A lone tyrosine stands among the arginines, alanines and other residues that line this site on RecX, a regulatory protein from Thermithiobacillus. Facing it is a 68-residue minibinder, which makes contact through two helices. Nothing here is measured: every structure and outcome comes from computational prediction.

Target sequence: MDEMDSPMDSSGGGGQSPPMTPAEARQRALGWLARREHSEQELRRKLARLDCPAPVIDAVAAELVAEGLLSDERFAEMLSRTRFGRGFGPARVRAELRQKGVDEDTIAAYAKLGQAQMLRQAREALKKRFGSLPARDLKGRAQRARFLAYKGFPADVIFRVLDADDGEGCD

Starting binder: DEEDRELLLEILQRANEILRLFFAYEFRKFLRRAASGGGSSEEDRKELREIMDEFREFMKEAKEALSQ

The predicted pose of the binder on its target:
Amino acid sequence: MDEMDSPMDSSGGGGQSPPMTPAEARQRALGWLARREHSEQELRRKLARLDCPAPVIDAVAAELVAEGLLSDERFAEMLSRTRFGRGFGPARVRAELRQKGVDEDTIAAYAKLGQAQMLRQAREALKKRFGSLPARDLKGRAQRARFLAYKGFPADVIFRVLDADDGEGCD
Amino acid sequence: DEEDRELLLEILQRANEILRLFFAYEFRKFLRRAASGGGSSEEDRKELREIMDEFREFMKEAKEALSQ
């Protein structure tokens, strides 16, 4: 993994591309983190896609965590806030955080919305996608339910919004 | 990529679960209306056909999505 000389390593004598050094891996990681927060697993995967050796990935990730530059908690907070601001519900945020390797306790702490907030956001998402007119037939109601399900709202919120198109909670 | 595909599958599976619950919920509302005697037989049959037709279409689509 040492200093690679130029020419003898290309394909002669078993040469391959020189492995990424820890300094190169760290510089790449800092560049990504300068643009936004990352989860530890996301960072590890990005380095692995560049063929960074696993011991180098382990060392760089551990350094960045110890320095406070890489944080699953900050990533979860940022992703949750961004997704909720775009009208997604908590189940979508939980699925995205899980896919990025964030642990379940951290997911539970950040990927949540209050019931009133969920109802408000679900209604806004419907208005933006379908306009102000409520669905009158089953096909239209199913379309709206599927849309809100994709956005990540729970079933009880979805059914309440679809039943209470008149504004007030009838329950 | 593979990670995006896994996320998409999770989202689709959850949406299918919610749609199953939605159709069950709509069917129970129909039964309550029919039991109260609020509509005619013909109106009840039409509504039931609608529910069953949409449910069958949903089940077909859900099966196809999950086999991919």

Each variant is compared with the baseline, the best design so far. Replacements are always in the binder.

## Positions 7 and 16

The binder's Leu7 rests on the target's Ala95 and Glu96, while Asn16 grazes Arg146. What is your verdict on L7F/N16F?

Prediction: Unfavourable; binding goes down. Phe7 also reaches Arg92 and Gln99, but Phe16 finds no lasting partner, and the binder's Glu3 and Glu6 lose their hydrogen bonds to Gln99. Added bulk may unsettle this end of the helix.

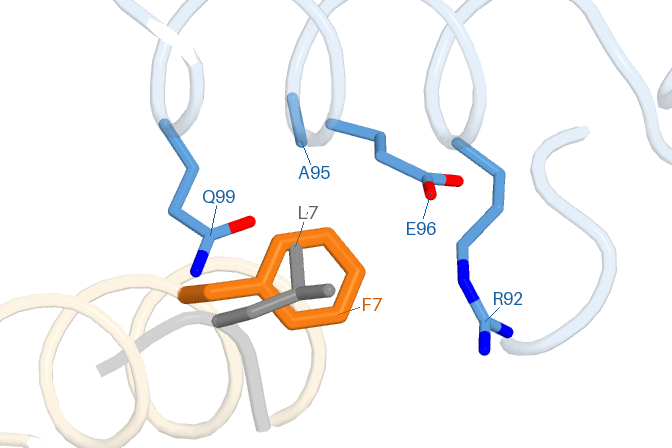
L7F beside Arg92, Ala95, Glu96 and Gln99, with the old side chain gray, the new one orange and target residues blue. These views use one predicted model apiece and draw its polar contacts as dashes; the text goes by what most predictions agree on, which may be fewer bonds.

## Position 51

Ile51, on the second helix, touches the target's Leu138. How does I51V alter the interaction?

Prediction: It is diminished. Valine keeps the contact but, being one carbon smaller, may cover the leucine less fully.

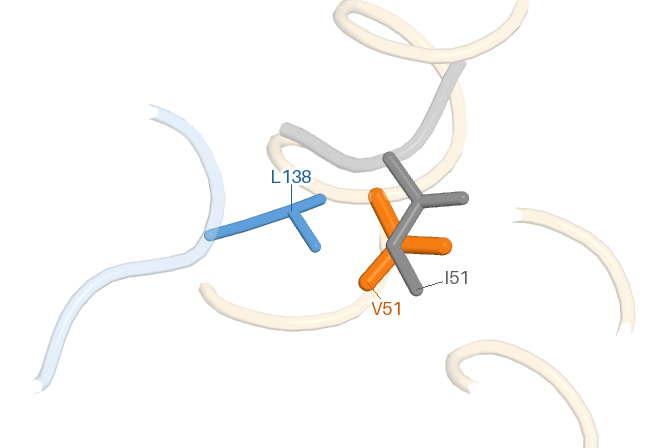
I51V beside the target's Leu138.

## Position 11

Ile11, within the first helix, lies against the target's Arg92 and Tyr150. What is the net effect of I11P?

Prediction: A large loss in binding. Pro11 keeps only Tyr150, and the binder's Ala15 shifts from that tyrosine to Ala149. Proline cannot donate a backbone hydrogen bond, so it probably distorts the helix.

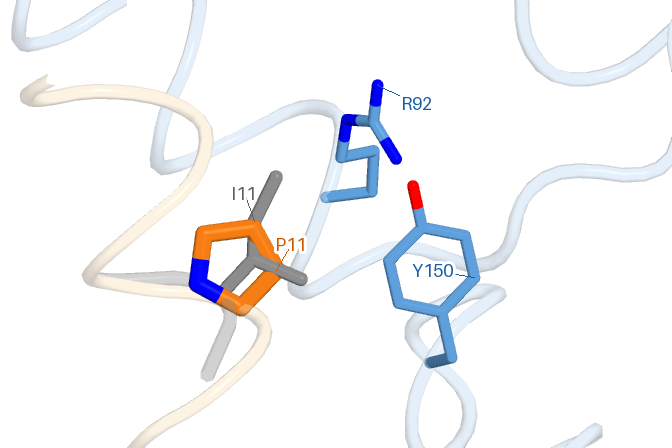
I11P with the target's Arg92 and Tyr150.

## Position 61

Glu61, on the second helix, has no lasting contact with RecX. How would you rate E61Q?

Prediction: Neutral; binding is about flat. Gln61 only brushes the target's Arg146, presumably too lightly to matter.

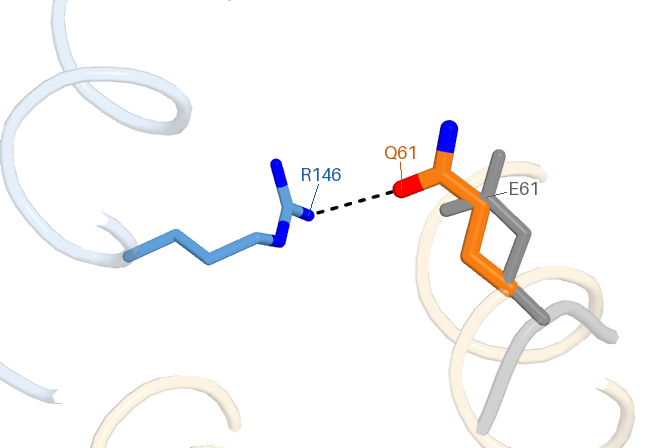
E61Q near the target's Arg146.

## Position 19

Leu19 sits against the target's Ala145 and Arg146. What does L19Y do to the interaction?

Prediction: It is greatly diminished. Tyr19 touches Ala142 and Arg146, and the binder's Arg14 loses its hydrogen bonds to the target backbone. The ring may be too large to let the helix settle.

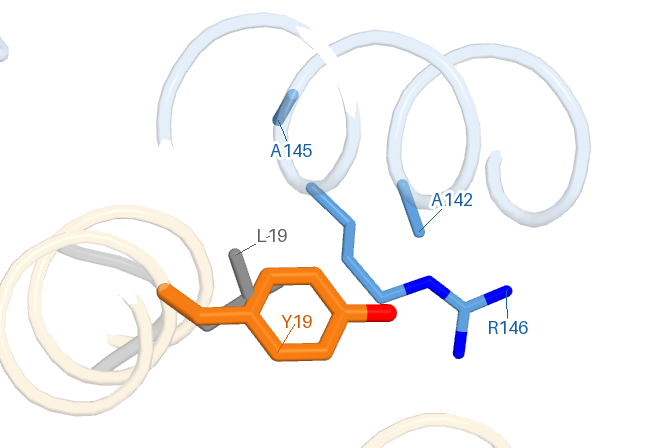
L19Y with the target's Ala142, Ala145 and Arg146.

## Position 26

Glu26 touches the target's Leu138 and forms a salt bridge with Arg141, close to the like-charged Asp163. What is the net result of E26D?

Prediction: A large loss in binding. The binder's placement becomes uncertain, so contacts cannot explain the result. Aspartate is shorter and less suited to helices, which might contribute.

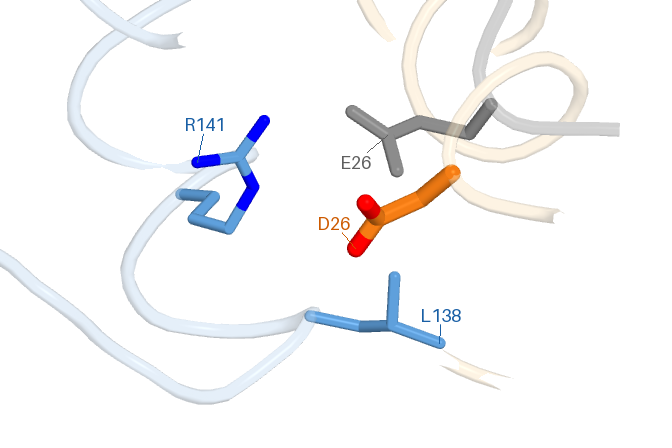
E26D with the target's Leu138 and Arg141.

## Positions 6 and 15

Glu6 hydrogen-bonds to the target's Gln99, and Ala15 meets Tyr150. What is your call on E6R/A15E?

Prediction: Neutral; binding barely moves. Arg6 has no stable partner, while Glu15 touches Ala149 and Tyr150. The binder's Ile11 and Leu12 leave Tyr150, but new salt bridges from Asp1 to the target's Arg49 and from Arg33 to its Glu168 may compensate.

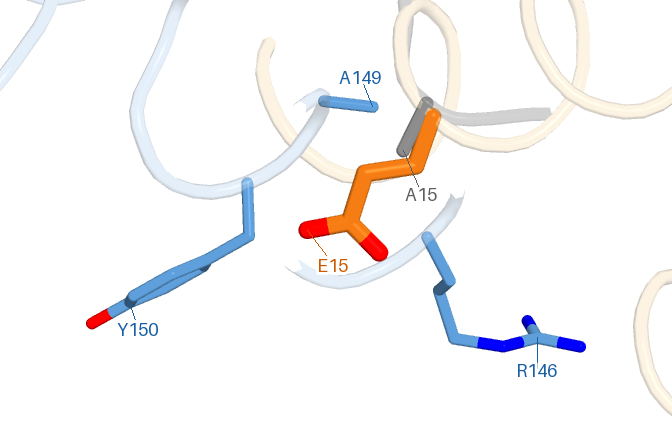
A15E among the target's Arg146, Ala149 and Tyr150.

## Positions 22 and 25

Phe22 nestles among the target's Leu138, Arg141, Ala142, Ala145, Phe159 and Leu162. Tyr25 lies on Phe159 and hydrogen-bonds to Asp163. How does F22W/Y25F change the interaction?

Prediction: It is sharply diminished. Trp22 misses Leu162, and Phe25 lacks the hydroxyl that bonded to Asp163. A poorer fit, the missing bond or both could be responsible.

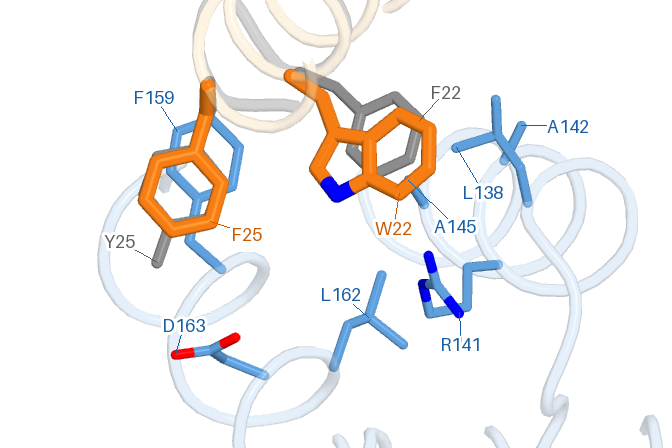
F22W/Y25F with the target's Leu138, Arg141, Ala142, Ala145, Phe159, Leu162 and Asp163.

## Positions 3 and 18

Glu3 pairs with the target's Arg45 and Arg49, and its backbone bonds to Gln99. Ile18 touches Ala149 and Ile158. What is the net effect of E3S/I18L?

Prediction: A net loss in binding. Ser3 holds Gln99 but gives up the salt bridges, while Leu18 trades Ile158 for Ala155. The lost charge is a plausible cause, though the replacements are not separated.

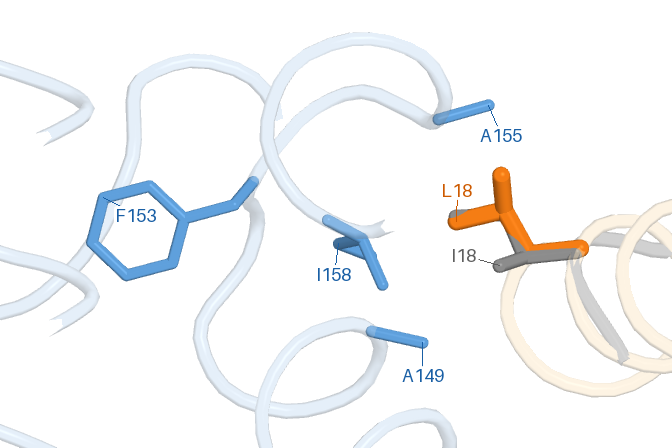
I18L among the target's Ala149, Phe153, Ala155 and Ile158.

## Positions 14 and 25

Arg14 touches the target's Ala91 and Gly152 and hydrogen-bonds to the backbone of Ala149 and Phe153. Tyr25 meets Phe159 and Asp163. What is your verdict on R14Y/Y25R?

Prediction: Favourable; binding goes up, and this becomes the baseline. Tyr14 lies against Ala91, Ala149 and Gly152, keeping the bond to Phe153. Arg25 stays on Phe159 and forms a salt bridge with Asp163. A flat ring may suit those small residues, and a positive charge the aspartate, but neither can be credited alone.

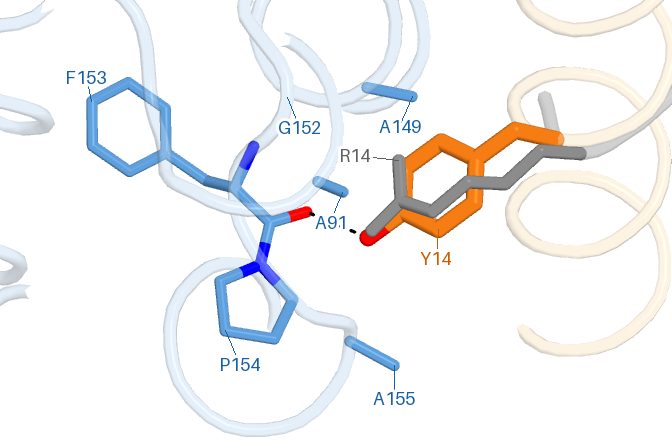
R14Y with the target's Ala91, Ala149, Gly152, Phe153, Pro154 and Ala155.

## Positions 3 and 22

Glu3 engages the target's Arg45, Arg49 and Gln99, while Phe22 fills the patch between Leu138 and Phe159. How does E3L/F22Q alter the interaction?

Prediction: It is diminished. Leu3 drifts free, and Gln22 keeps only Ala145 and Phe159. An oily residue facing arginines and a polar one facing a greasy patch both look mismatched.

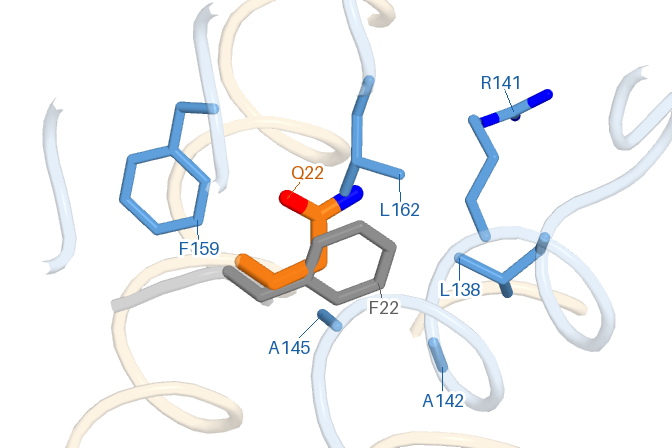
F22Q with the target's Leu138, Arg141, Ala142, Ala145, Phe159 and Leu162.

## Position 26 again

Glu26 still touches the target's Leu138 and pairs with Arg141. What is the net result of reversing its charge with E26R?

Prediction: Essentially no net effect on binding. Arg26 keeps Leu138 without the salt bridge, and the binder's Lys29 loses its pairing with Asp163. Given the earlier aspartate result, length or helix preference may matter more here than charge.

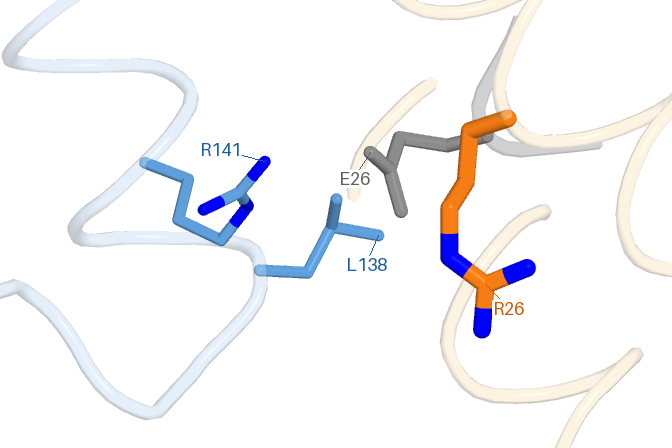
E26R with the target's Leu138 and Arg141.

## Position 54

Glu54, on the second helix, lies against the target's Leu138 and Lys139. How would you rate E54L?

Prediction: Favourable; binding rises, and the replacement joins the baseline. Leu54 has the same neighbours and probably suits the leucine and the lysine's hydrocarbon stem better. The binder's Phe23 and Phe58 now reach Ala142, and its Glu57 pairs with Lys139.

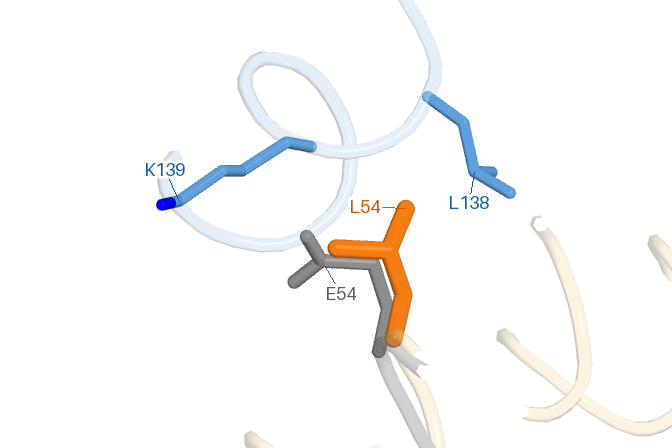
E54L beside the target's Leu138 and Lys139.

## Position 25

Arg25 rests on the target's Phe159 and pairs with Asp163, near the like-charged Arg141. What does R25K do to the interaction?

Prediction: It is left about the same. Lys25 keeps both the Phe159 contact and the salt bridge, suggesting that either long, positive side chain serves.

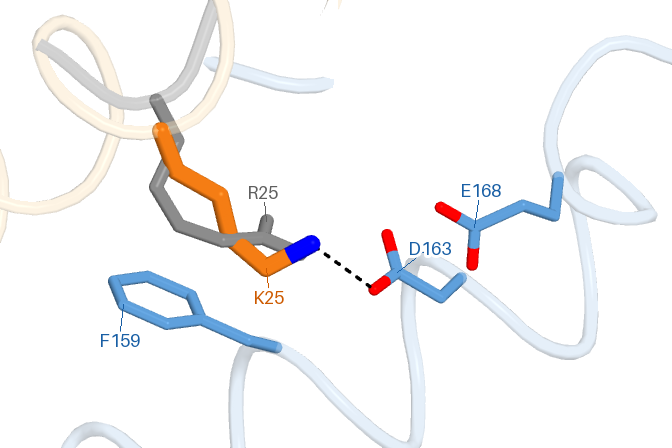
R25K with the target's Phe159, Asp163 and Glu168.

## Positions 23 and 29

Phe23 touches the target's Ala142, and Lys29 forms salt bridges with Asp163 and Glu168. What is the net effect of F23L/K29P?

Prediction: A large loss in binding. Neither new residue holds on to RecX, and the binder's Glu57 and Phe58 lose contacts too. Proline may disrupt the helix as well as removing a charge, though the smaller Leu23 could share the blame.

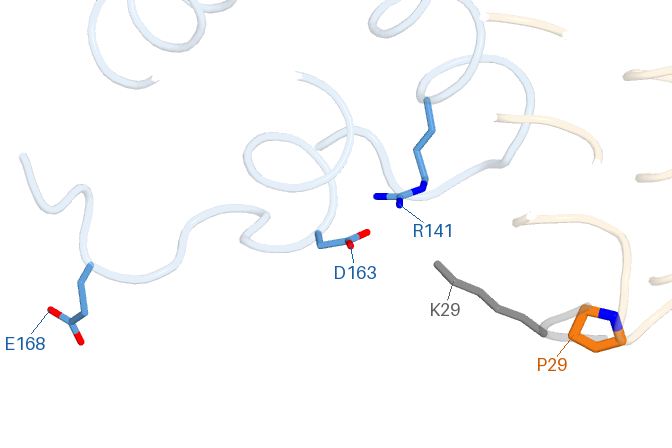
K29P near the target's Arg141, Asp163 and Glu168.

## Positions 22 and 25 again

Phe22 spans the target's hydrophobic patch, with Arg25 on Phe159 and Asp163. What is your call on F22D/R25Q?

Prediction: Strongly unfavourable; binding falls steeply. Asp22 pairs with Arg141 but leaves most of the patch, and Gln25 keeps only Phe159. The new salt bridge apparently cannot repay the lost packing and the lost pairing with Asp163.

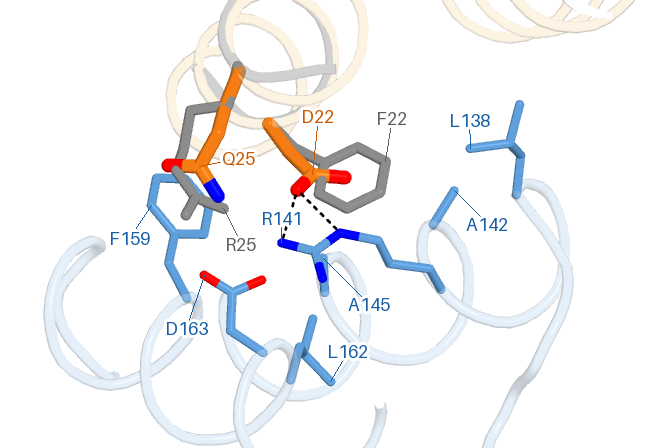
F22D/R25Q with the target's Leu138, Arg141, Ala142, Ala145, Phe159, Leu162 and Asp163.

## Positions 19 and 54

Leu19 touches the target's Arg146, and Leu54 meets Leu138 and Lys139. How does L19F/L54Y change the interaction?

Prediction: It is greatly diminished. Both rings reach Ala142, which the binder's Phe23 and Phe58 vacate, and its Glu57 loses Lys139. Crowding seems likely, echoing L19Y, though either ring could cause it.

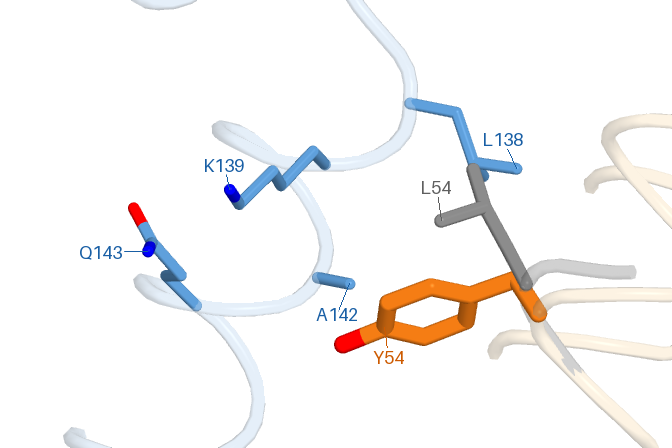
L54Y with the target's Leu138, Lys139, Ala142 and Gln143.

## What RecX asks of a binder

The best design carries R14Y/Y25R/E54L. It is predicted to bind better than the start, with a confidently modelled interface.

Final binder: DEEDRELLLEILQYANEILRLFFAREFRKFLRRAASGGGSSEEDRKELREIMDLFREFMKEAKEALSQ

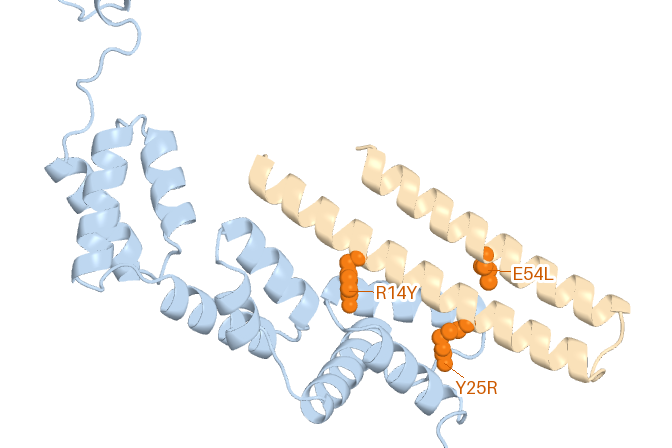
The whole final complex, with the target pale blue, the binder pale orange and side chains that differ from the start as orange spheres.

The predictions favour a hydrophobic centre: phenylalanine at binder position 22, leucine at 19, and Ile51 and Leu54 over the target's Leu138. Along the first helix, they favour Ile11 against the target's Tyr150, and Tyr14 beside Gly152 together with a long, positive residue at 25 facing Asp163. Glu3 and Lys29 appear to supply useful charges at the edges, though neither is changed alone. Position 26 accepts glutamate or arginine, and 61 glutamate or glutamine.

The predictions argue against proline within the first helix, rings at 19, aspartate at 26 and valine at 51. Every variant that replaces Phe22 also fares worse, always alongside another replacement, so keeping that ring is the safer choice.